User: The target is a bacterial HTH merR-type domain-containing protein.

Target sequence: MSPQKLTVSQLARIVGVGPDSIRYYERIGIVPKAERSPAGYRLWTARDVQYLKWVPTAKRAGFTLHELAEIFRSYRAGSPPCRTVLDFLQQKLVDLDQEIDELSTLRTELRRVFVRWKGRLRQAAPGEFVHLFDDLHNVPIRQTTVGVKRKRRKAGEP

Starting minibinder sequence: MTREERREAALARLRRDVEWLGEEFGINFDFDEEIEPLTLEEAEEALAAFDVFFEADEESGGNEDLDSPADHRLVLALDDLADAARRRAQ

Predicted starting complex, target first:
Amino acid sequence: MSPQKLTVSQLARIVGVGPDSIRYYERIGIVPKAERSPAGYRLWTARDVQYLKWVPTAKRAGFTLHELAEIFRSYRAGSPPCRTVLDFLQQKLVDLDQEIDELSTLRTELRRVFVRWKGRLRQAAPGEFVHLFDDLHNVPIRQTTVGVKRKRRKAGEP
Amino acid sequence: MTREERREAALARLRRDVEWLGEEFGINFDFDEEIEPLTLEEAEEALAAFDVFFEADEESGGNEDLDSPADHRLVLALDDLADAARRRAQ
Repeated sequence: MSPQKLTVSQLARIVGVGPDSIRYYERIGIVPKAERSPAGYRLWTARDVQYLKWVPTAKRAGFTLHELAEIFRSYRAGSPPCRTVLDFLQQKLVDLDQEIDELSTLRTELRRVFVRWKGRLRQAAPGEFVHLFDDLHNVPIRQTTVGVKRKRRKAGEP
Repeated sequence: MTREERREAALARLRRDVEWLGEEFGINFDFDEEIEPLTLEEAEEALAAFDVFFEADEESGGNEDLDSPADHRLVLALDDLADAARRRAQ
């Protein structure tokens, strides 16, 4: 009796994604390289389903597909992934701490602007225009969170 | 240039781009089995897919999480071409 093998369509249906996503995940290393049937189409095992099931949860936890592919390749090569996962989690926590600090600074500066505007409006003479925008140029520029970045180069450049 | 000379030139350019994918992102295409068998037209299609990808990547600022539409388009286009070549060999 042979272990059950799954086609792209069967695997996609079980997981609830499109077949193109399965082929993409194979190429980037989320699932292992498929075995090929005699007719040439891709086959995976039922055990391979588990890699695909981890993807949505890990992405919600902040892992990129690149990070997951690296973790899963290490796992399949027989290396315990614990250190790799801990290193990624540590970096995610560092990034979150930085974002919290940036948002806290912004909140503090907006509170200062709010208090100043309230005071200026309370003290404004009837018909006096209050120049509130003067205070806004001092508010720190909020930067978006940057995920794991790898500088890309154009292929073929010397 | 003859068609075969053009094909070989296209494959040489593709080798560099495919090696870059493997080195930078761990995305591997077997050159001898999946790329070298491409026809001239297929090799030119693959090069065009890389050109589109590099243009989109520059505009986006180089998002490297392997989940952008540009990443999907490039990888799936190459995979389609490799599958077509495999089917011809059977």

Reply: All the structures and binding outcomes discussed here are computed rather than measured.

User: Which way does binding move if binder Ala82 changes to Lys?

Reply: Sharply downward, in the prediction. Ala82, in the binder's fourth helix, grazes target Arg27, whereas Lys makes no steady contact. The binder shifts, and despite new contacts elsewhere, its Ile27 and Glu34 lose hold of Arg27. A positive charge beside that arginine is probably unwelcome. The starting design remains the current lead.

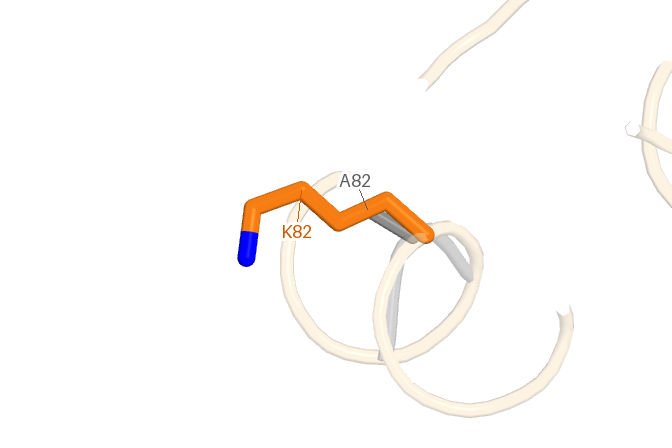
Ala82 to Lys, with the old side chain gray and overlaid on the new pose, the new one orange, and no target residue close enough to appear in blue. Throughout, dashed lines are the polar contacts of just the one model drawn; the discussion ignores those that don't recur across predictions.

User: What is the expected effect of Leu66 to Trp?

Reply: It is expected to diminish binding greatly. In a binder loop, Leu66 rests against target His66 and hydrogen-bonds through its backbone to target Tyr24. Trp keeps the bond but loses the packing, and salt bridges to target Arg23 and Arg27 disappear, though other contacts form. The large ring may not fit here.

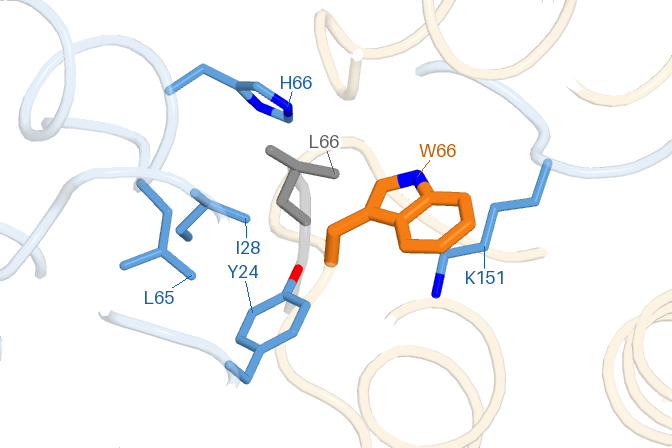
Leu66 to Trp, beside target Tyr24, Leu65 and His66.

User: Is His72 to Arg a neutral change?

Reply: No, it is predicted to be beneficial. His72, in the fourth helix, lies against target Tyr24. Arg preserves that contact and adds a hydrogen bond to target Ser21, plausibly because its longer side chain carries a donor farther out. This variant becomes the current lead.

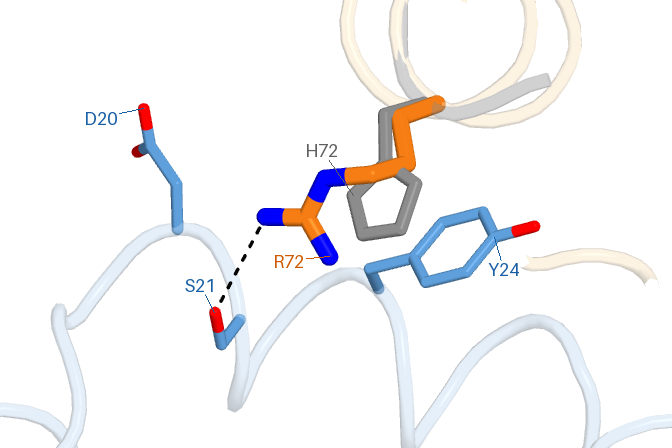
His72 to Arg, with target Asp20, Ser21 and Tyr24.

User: Does Leu76 to Lys damage the interface?

Reply: Yes, predicted binding suffers badly. Leu76, one helical turn along, nestles against target Asp20, Arg23 and Tyr24. With Lys, the binder has no reliable placement. Putting a positive charge beside Arg23 in place of nonpolar packing is a likely cause.

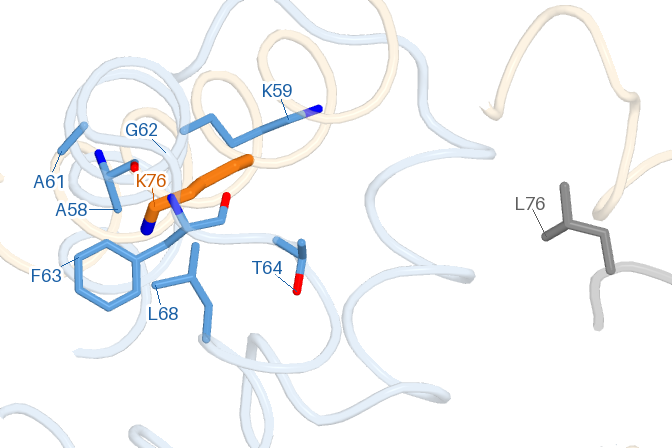
Leu76 to Lys, overlaid on the earlier pose, with target Lys59, Phe63 and Thr64.

User: Should I prioritize Gly62 to Ala?

Reply: There is no particular reason to, as predicted binding is essentially unchanged. Gly62 sits in a binder loop without steady target contact, and Ala only skims target Arg150, Lys151 and Arg152. The methyl group seems to add little, and the current lead keeps Gly.

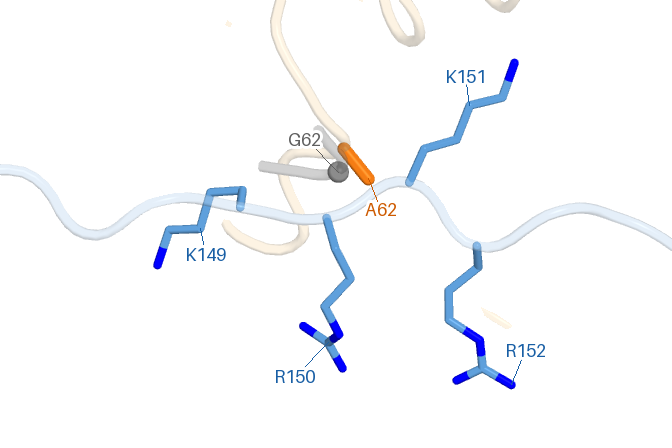
Gly62 to Ala, near target Arg150, Lys151 and Arg152.

User: Would Ile27 to Phe together with Asp83 to Glu make the binder better?

Reply: Probably not; the prediction looks about the same. Binder loop residue Ile27 packs against target Arg27 and Ile28, while Phe merely brushes Arg27. In the fourth helix, Glu83 keeps the salt bridges Asp83 makes with target Arg36 and Arg42, suggesting that either acid can reach them. Neither change is kept.

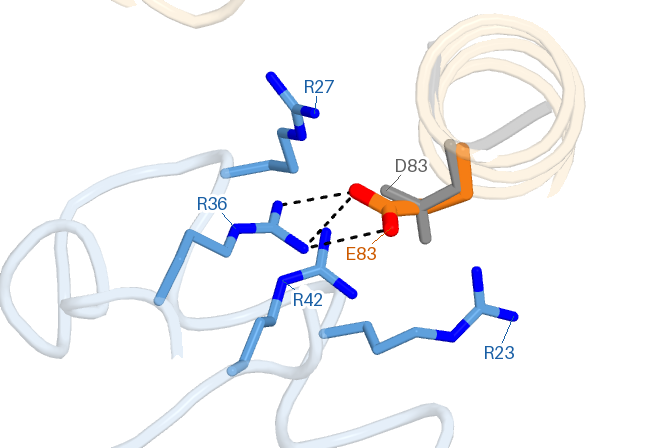
Asp83 to Glu, with target Arg36 and Arg42.

User: In which direction does Leu76 to Ser take binding?

Reply: Predicted binding deteriorates severely. Leucine's fit against target Asp20, Arg23 and Tyr24 again gives way to an uncertain pose. Ser is small and uncharged, so the loss of nonpolar packing may be what it has in common with Lys.

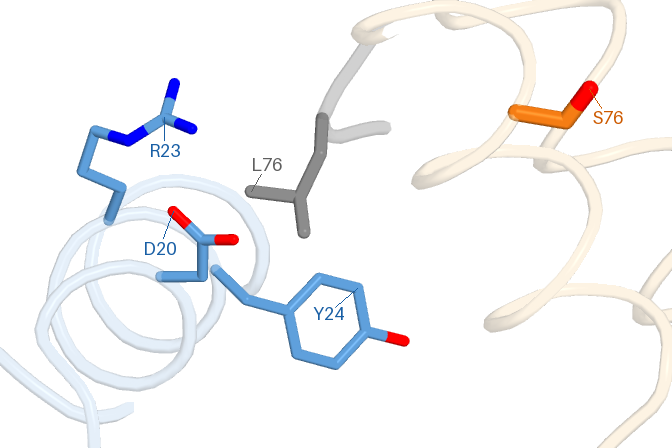
Leu76 to Ser, overlaid on the earlier pose, with target Asp20, Arg23 and Tyr24.

User: What should I expect from Glu24 to Pro plus Asp57 to Gln?

Reply: The pair is expected to diminish binding. Glu24, in the first helix, lightly touches target His66 and Arg152, and Pro has no lasting contact. In the third helix, Asp57 has no steady partner, and Gln just reaches Arg152. These faint contacts explain little. Proline may strain the helix, or losing two acids may matter near a basic surface, but the effects cannot be separated.

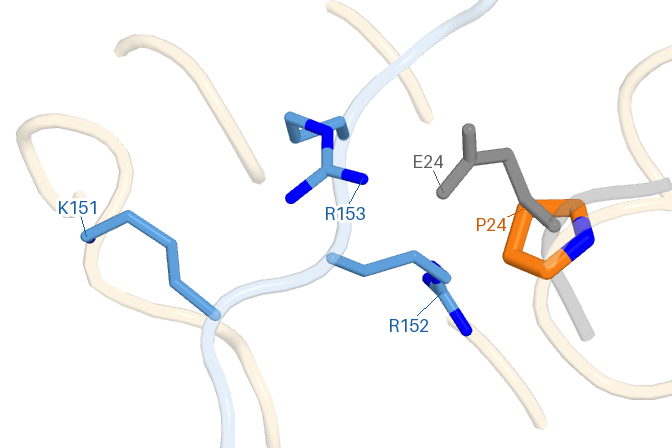
Glu24 to Pro, near target Lys151, Arg152 and Arg153.

User: Is Ala82 to Val neutral?

Reply: Yes, it is modelled as roughly neutral. Val grazes target Arg27 just as Ala does. A little extra bulk seems acceptable, so the trouble with Lys more likely lies in its charge or length. Ala stays.

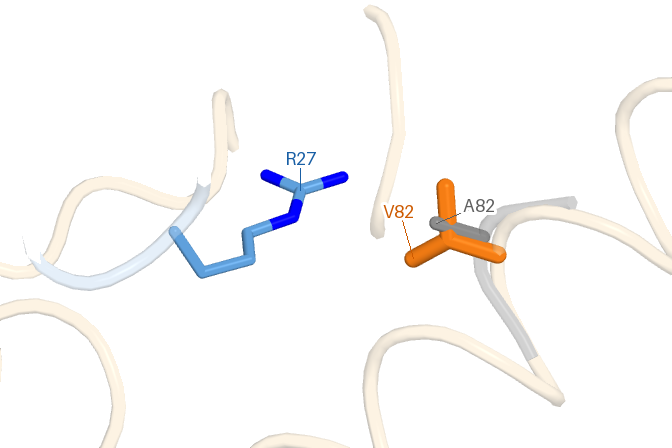
Ala82 to Val, beside target Arg27.

User: Does Asp79 to Glu harm the interface?

Reply: Yes, computed binding falls steeply. From the fourth helix, Asp79 forms salt bridges with target Arg23, Arg27 and Arg42, despite the like charge of target Glu26 nearby. Glu loses the Arg23 bridge, and contacts gained elsewhere do not compensate. Its extra carbon probably moves the charge off the spot where all three arginines can share it.

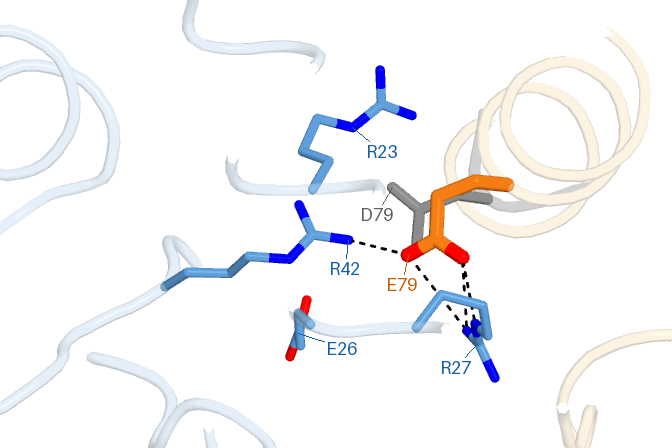
Asp79 to Glu, among target Arg23, Glu26, Arg27 and Arg42.

User: Does Asp80 to Val deserve priority?

Reply: No, deprioritize it; predicted binding drops heavily. Asp80, also in the fourth helix, makes a salt bridge with target Arg23. Val cannot pair with that charge, and the model no longer settles on a trustworthy pose, suggesting that this bridge helps anchor the helix.

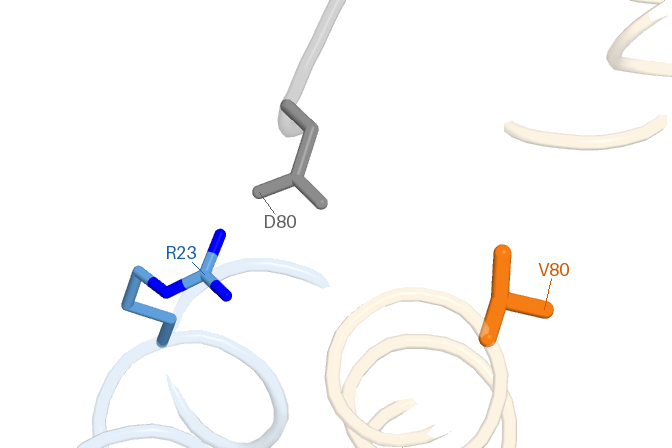
Asp80 to Val, overlaid on the earlier pose, with target Arg23.

User: Would Val75 to Ile with Leu76 to Ile improve the binder?

Reply: Probably not; the prediction looks worse. Both fourth-helix positions keep their target partners: Tyr24 and Arg27 for position 75, and Asp20, Arg23 and Tyr24 for position 76. However, binder Ile27 no longer packs against target Arg27. Side-chain shape may matter as well as nonpolar character, though neither change can be singled out.

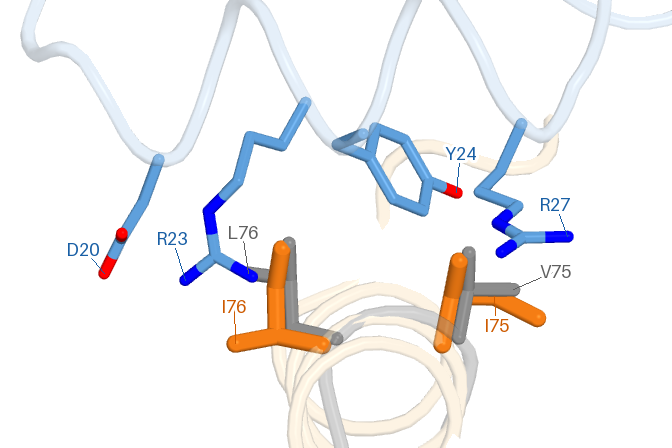
Val75 to Ile and Leu76 to Ile, against target Asp20, Arg23, Tyr24 and Arg27.

User: Which way does binding go with Phe25 to Leu and Asp67 to Met?

Reply: Far downward, according to the model. Phe25, in the first helix, skims target His66 and Arg73, while Leu makes a backbone hydrogen bond to His66. Loop residue Asp67 pairs with target Lys59 and lies against target Leu65. Met keeps the Leu65 contact and reaches target Tyr24, but forfeits the salt bridge. The binder shifts, and its Leu66 loses its contacts with Tyr24 and His66. This variant alone cannot show which change is responsible.

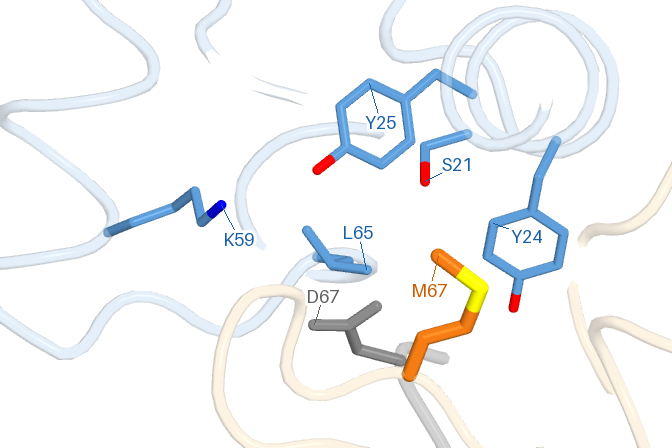
Asp67 to Met, with target Tyr24, Lys59 and Leu65.

User: What is the expected effect of Asp67 to Met by itself?

Reply: It is expected to weaken binding greatly. Met trades the target Lys59 salt bridge and Leu65 contact for packing on target Tyr24. The pose moves again, and binder Leu66 loses its backbone bond to Tyr24. This change is enough for a large loss, probably because the acid holds the loop in position.

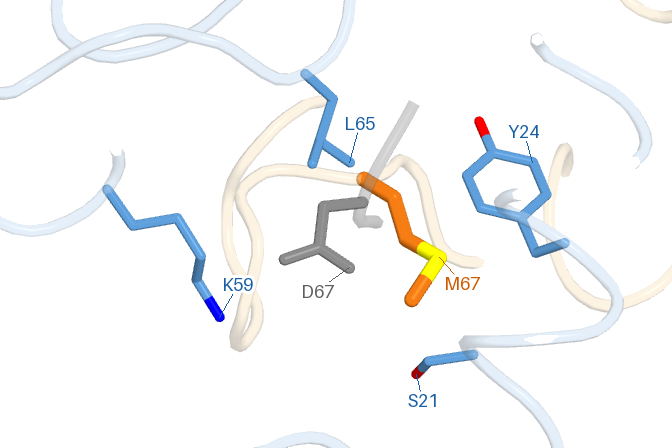
Asp67 to Met alone, near target Tyr24, Lys59 and Leu65.

User: Is Glu34 to Asp combined with Asp71 to Leu neutral?

Reply: No, the combination is predicted to help. In the second helix, Asp34 keeps the salt bridge Glu34 makes with target Arg27. In the fourth, Leu71 only brushes target Tyr24, as Asp71 does. The gains appear elsewhere: binder Phe25 packs against target Arg150, binder Glu33 pairs with target Lys33, and binder Leu66 meets target Leu65. The binder may seat better, but neither change earns the credit alone. Both join Arg72 in the current lead.

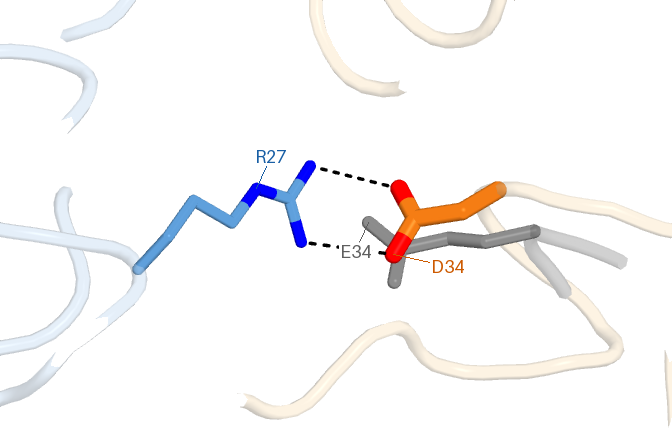
Glu34 to Asp, with target Arg27.

User: Do Asp17 to Asn and Glu64 to Leu damage the interface?

Reply: No, predicted binding holds about level. Asp17, in the first helix, has a glancing contact with target Ala155 that Asn lacks. Loop residue Glu64 skims target Arg150, whereas Leu hydrogen-bonds through its backbone to target Arg152. Binder Phe25 loses its packing on Arg150. These small trades may cancel, and the current lead stands.

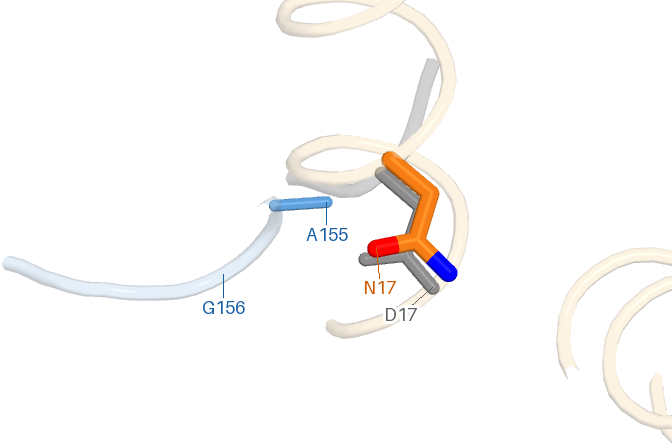
Asp17 to Asn, near target Ala155 and Gly156.

User: Should I prioritize Phe25 to Leu with Leu71 to Ile?

Reply: No, predicted binding falls a long way. Phe25 packs against target Arg150, while Leu only grazes target His66. Position 71 brushes target Tyr24 either way. Binder Glu24 also loses its salt bridge to Arg150, Asp67 its hydrogen bond to the target Leu65 backbone, and Arg87 its contact with target Tyr41. An aromatic ring may suit the flat end of Arg150, but Ile71 could share the blame.

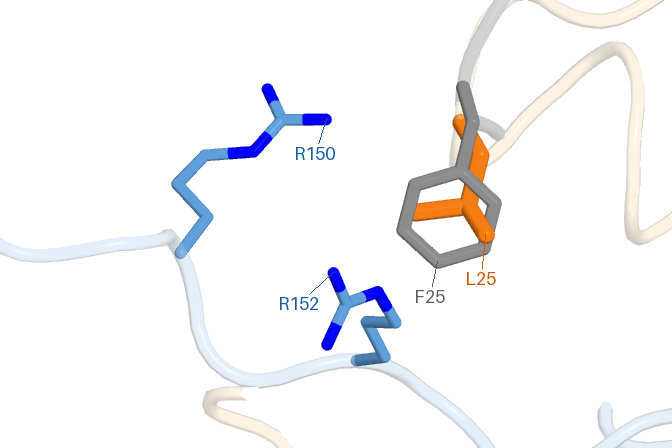
Phe25 to Leu, with target Arg150 and Arg152.

User: Which design is best overall?

Reply: The one carrying Glu34 to Asp, Asp71 to Leu and His72 to Arg. It is predicted to bind far better than the starting design, with a confidently modelled interface.

Final sequence: MTREERREAALARLRRDVEWLGEEFGINFDFDEDIEPLTLEEAEEALAAFDVFFEADEESGGNEDLDSPALRRLVLALDDLADAARRRAQ

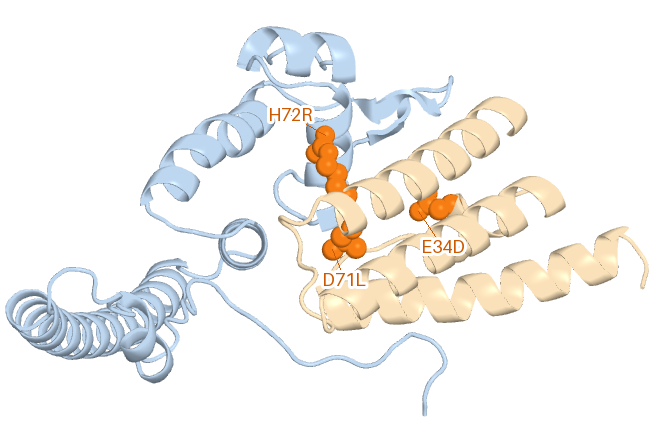
The final complex, with the target pale blue, the binder pale orange and the changed side chains as orange spheres.

User: What does this target want from a binder?

Reply: The predictions favor a helix that offers acids to the target's arginine cluster and nonpolar side chains to its Tyr24. On the binder, that means the short Asp at 79 for target Arg23, Arg27 and Arg42, Asp at 80 for Arg23, and apparently either acid at 83 for Arg36 and Arg42. Val75 and especially Leu76 supply the packing, while Arg72 lies against Tyr24 and reaches target Ser21.

In the adjoining binder loop, the predictions favor Leu66 against target His66 and Asp67 paired with target Lys59. Asp34 and Leu71 are favored as a pair, and Phe25 is worth keeping, though its role is not isolated.

They disfavor Lys at binder position 82, Trp at 66, polar residues at 76, a longer acid at 79, and nonpolar replacements for the acids at 67 and 80.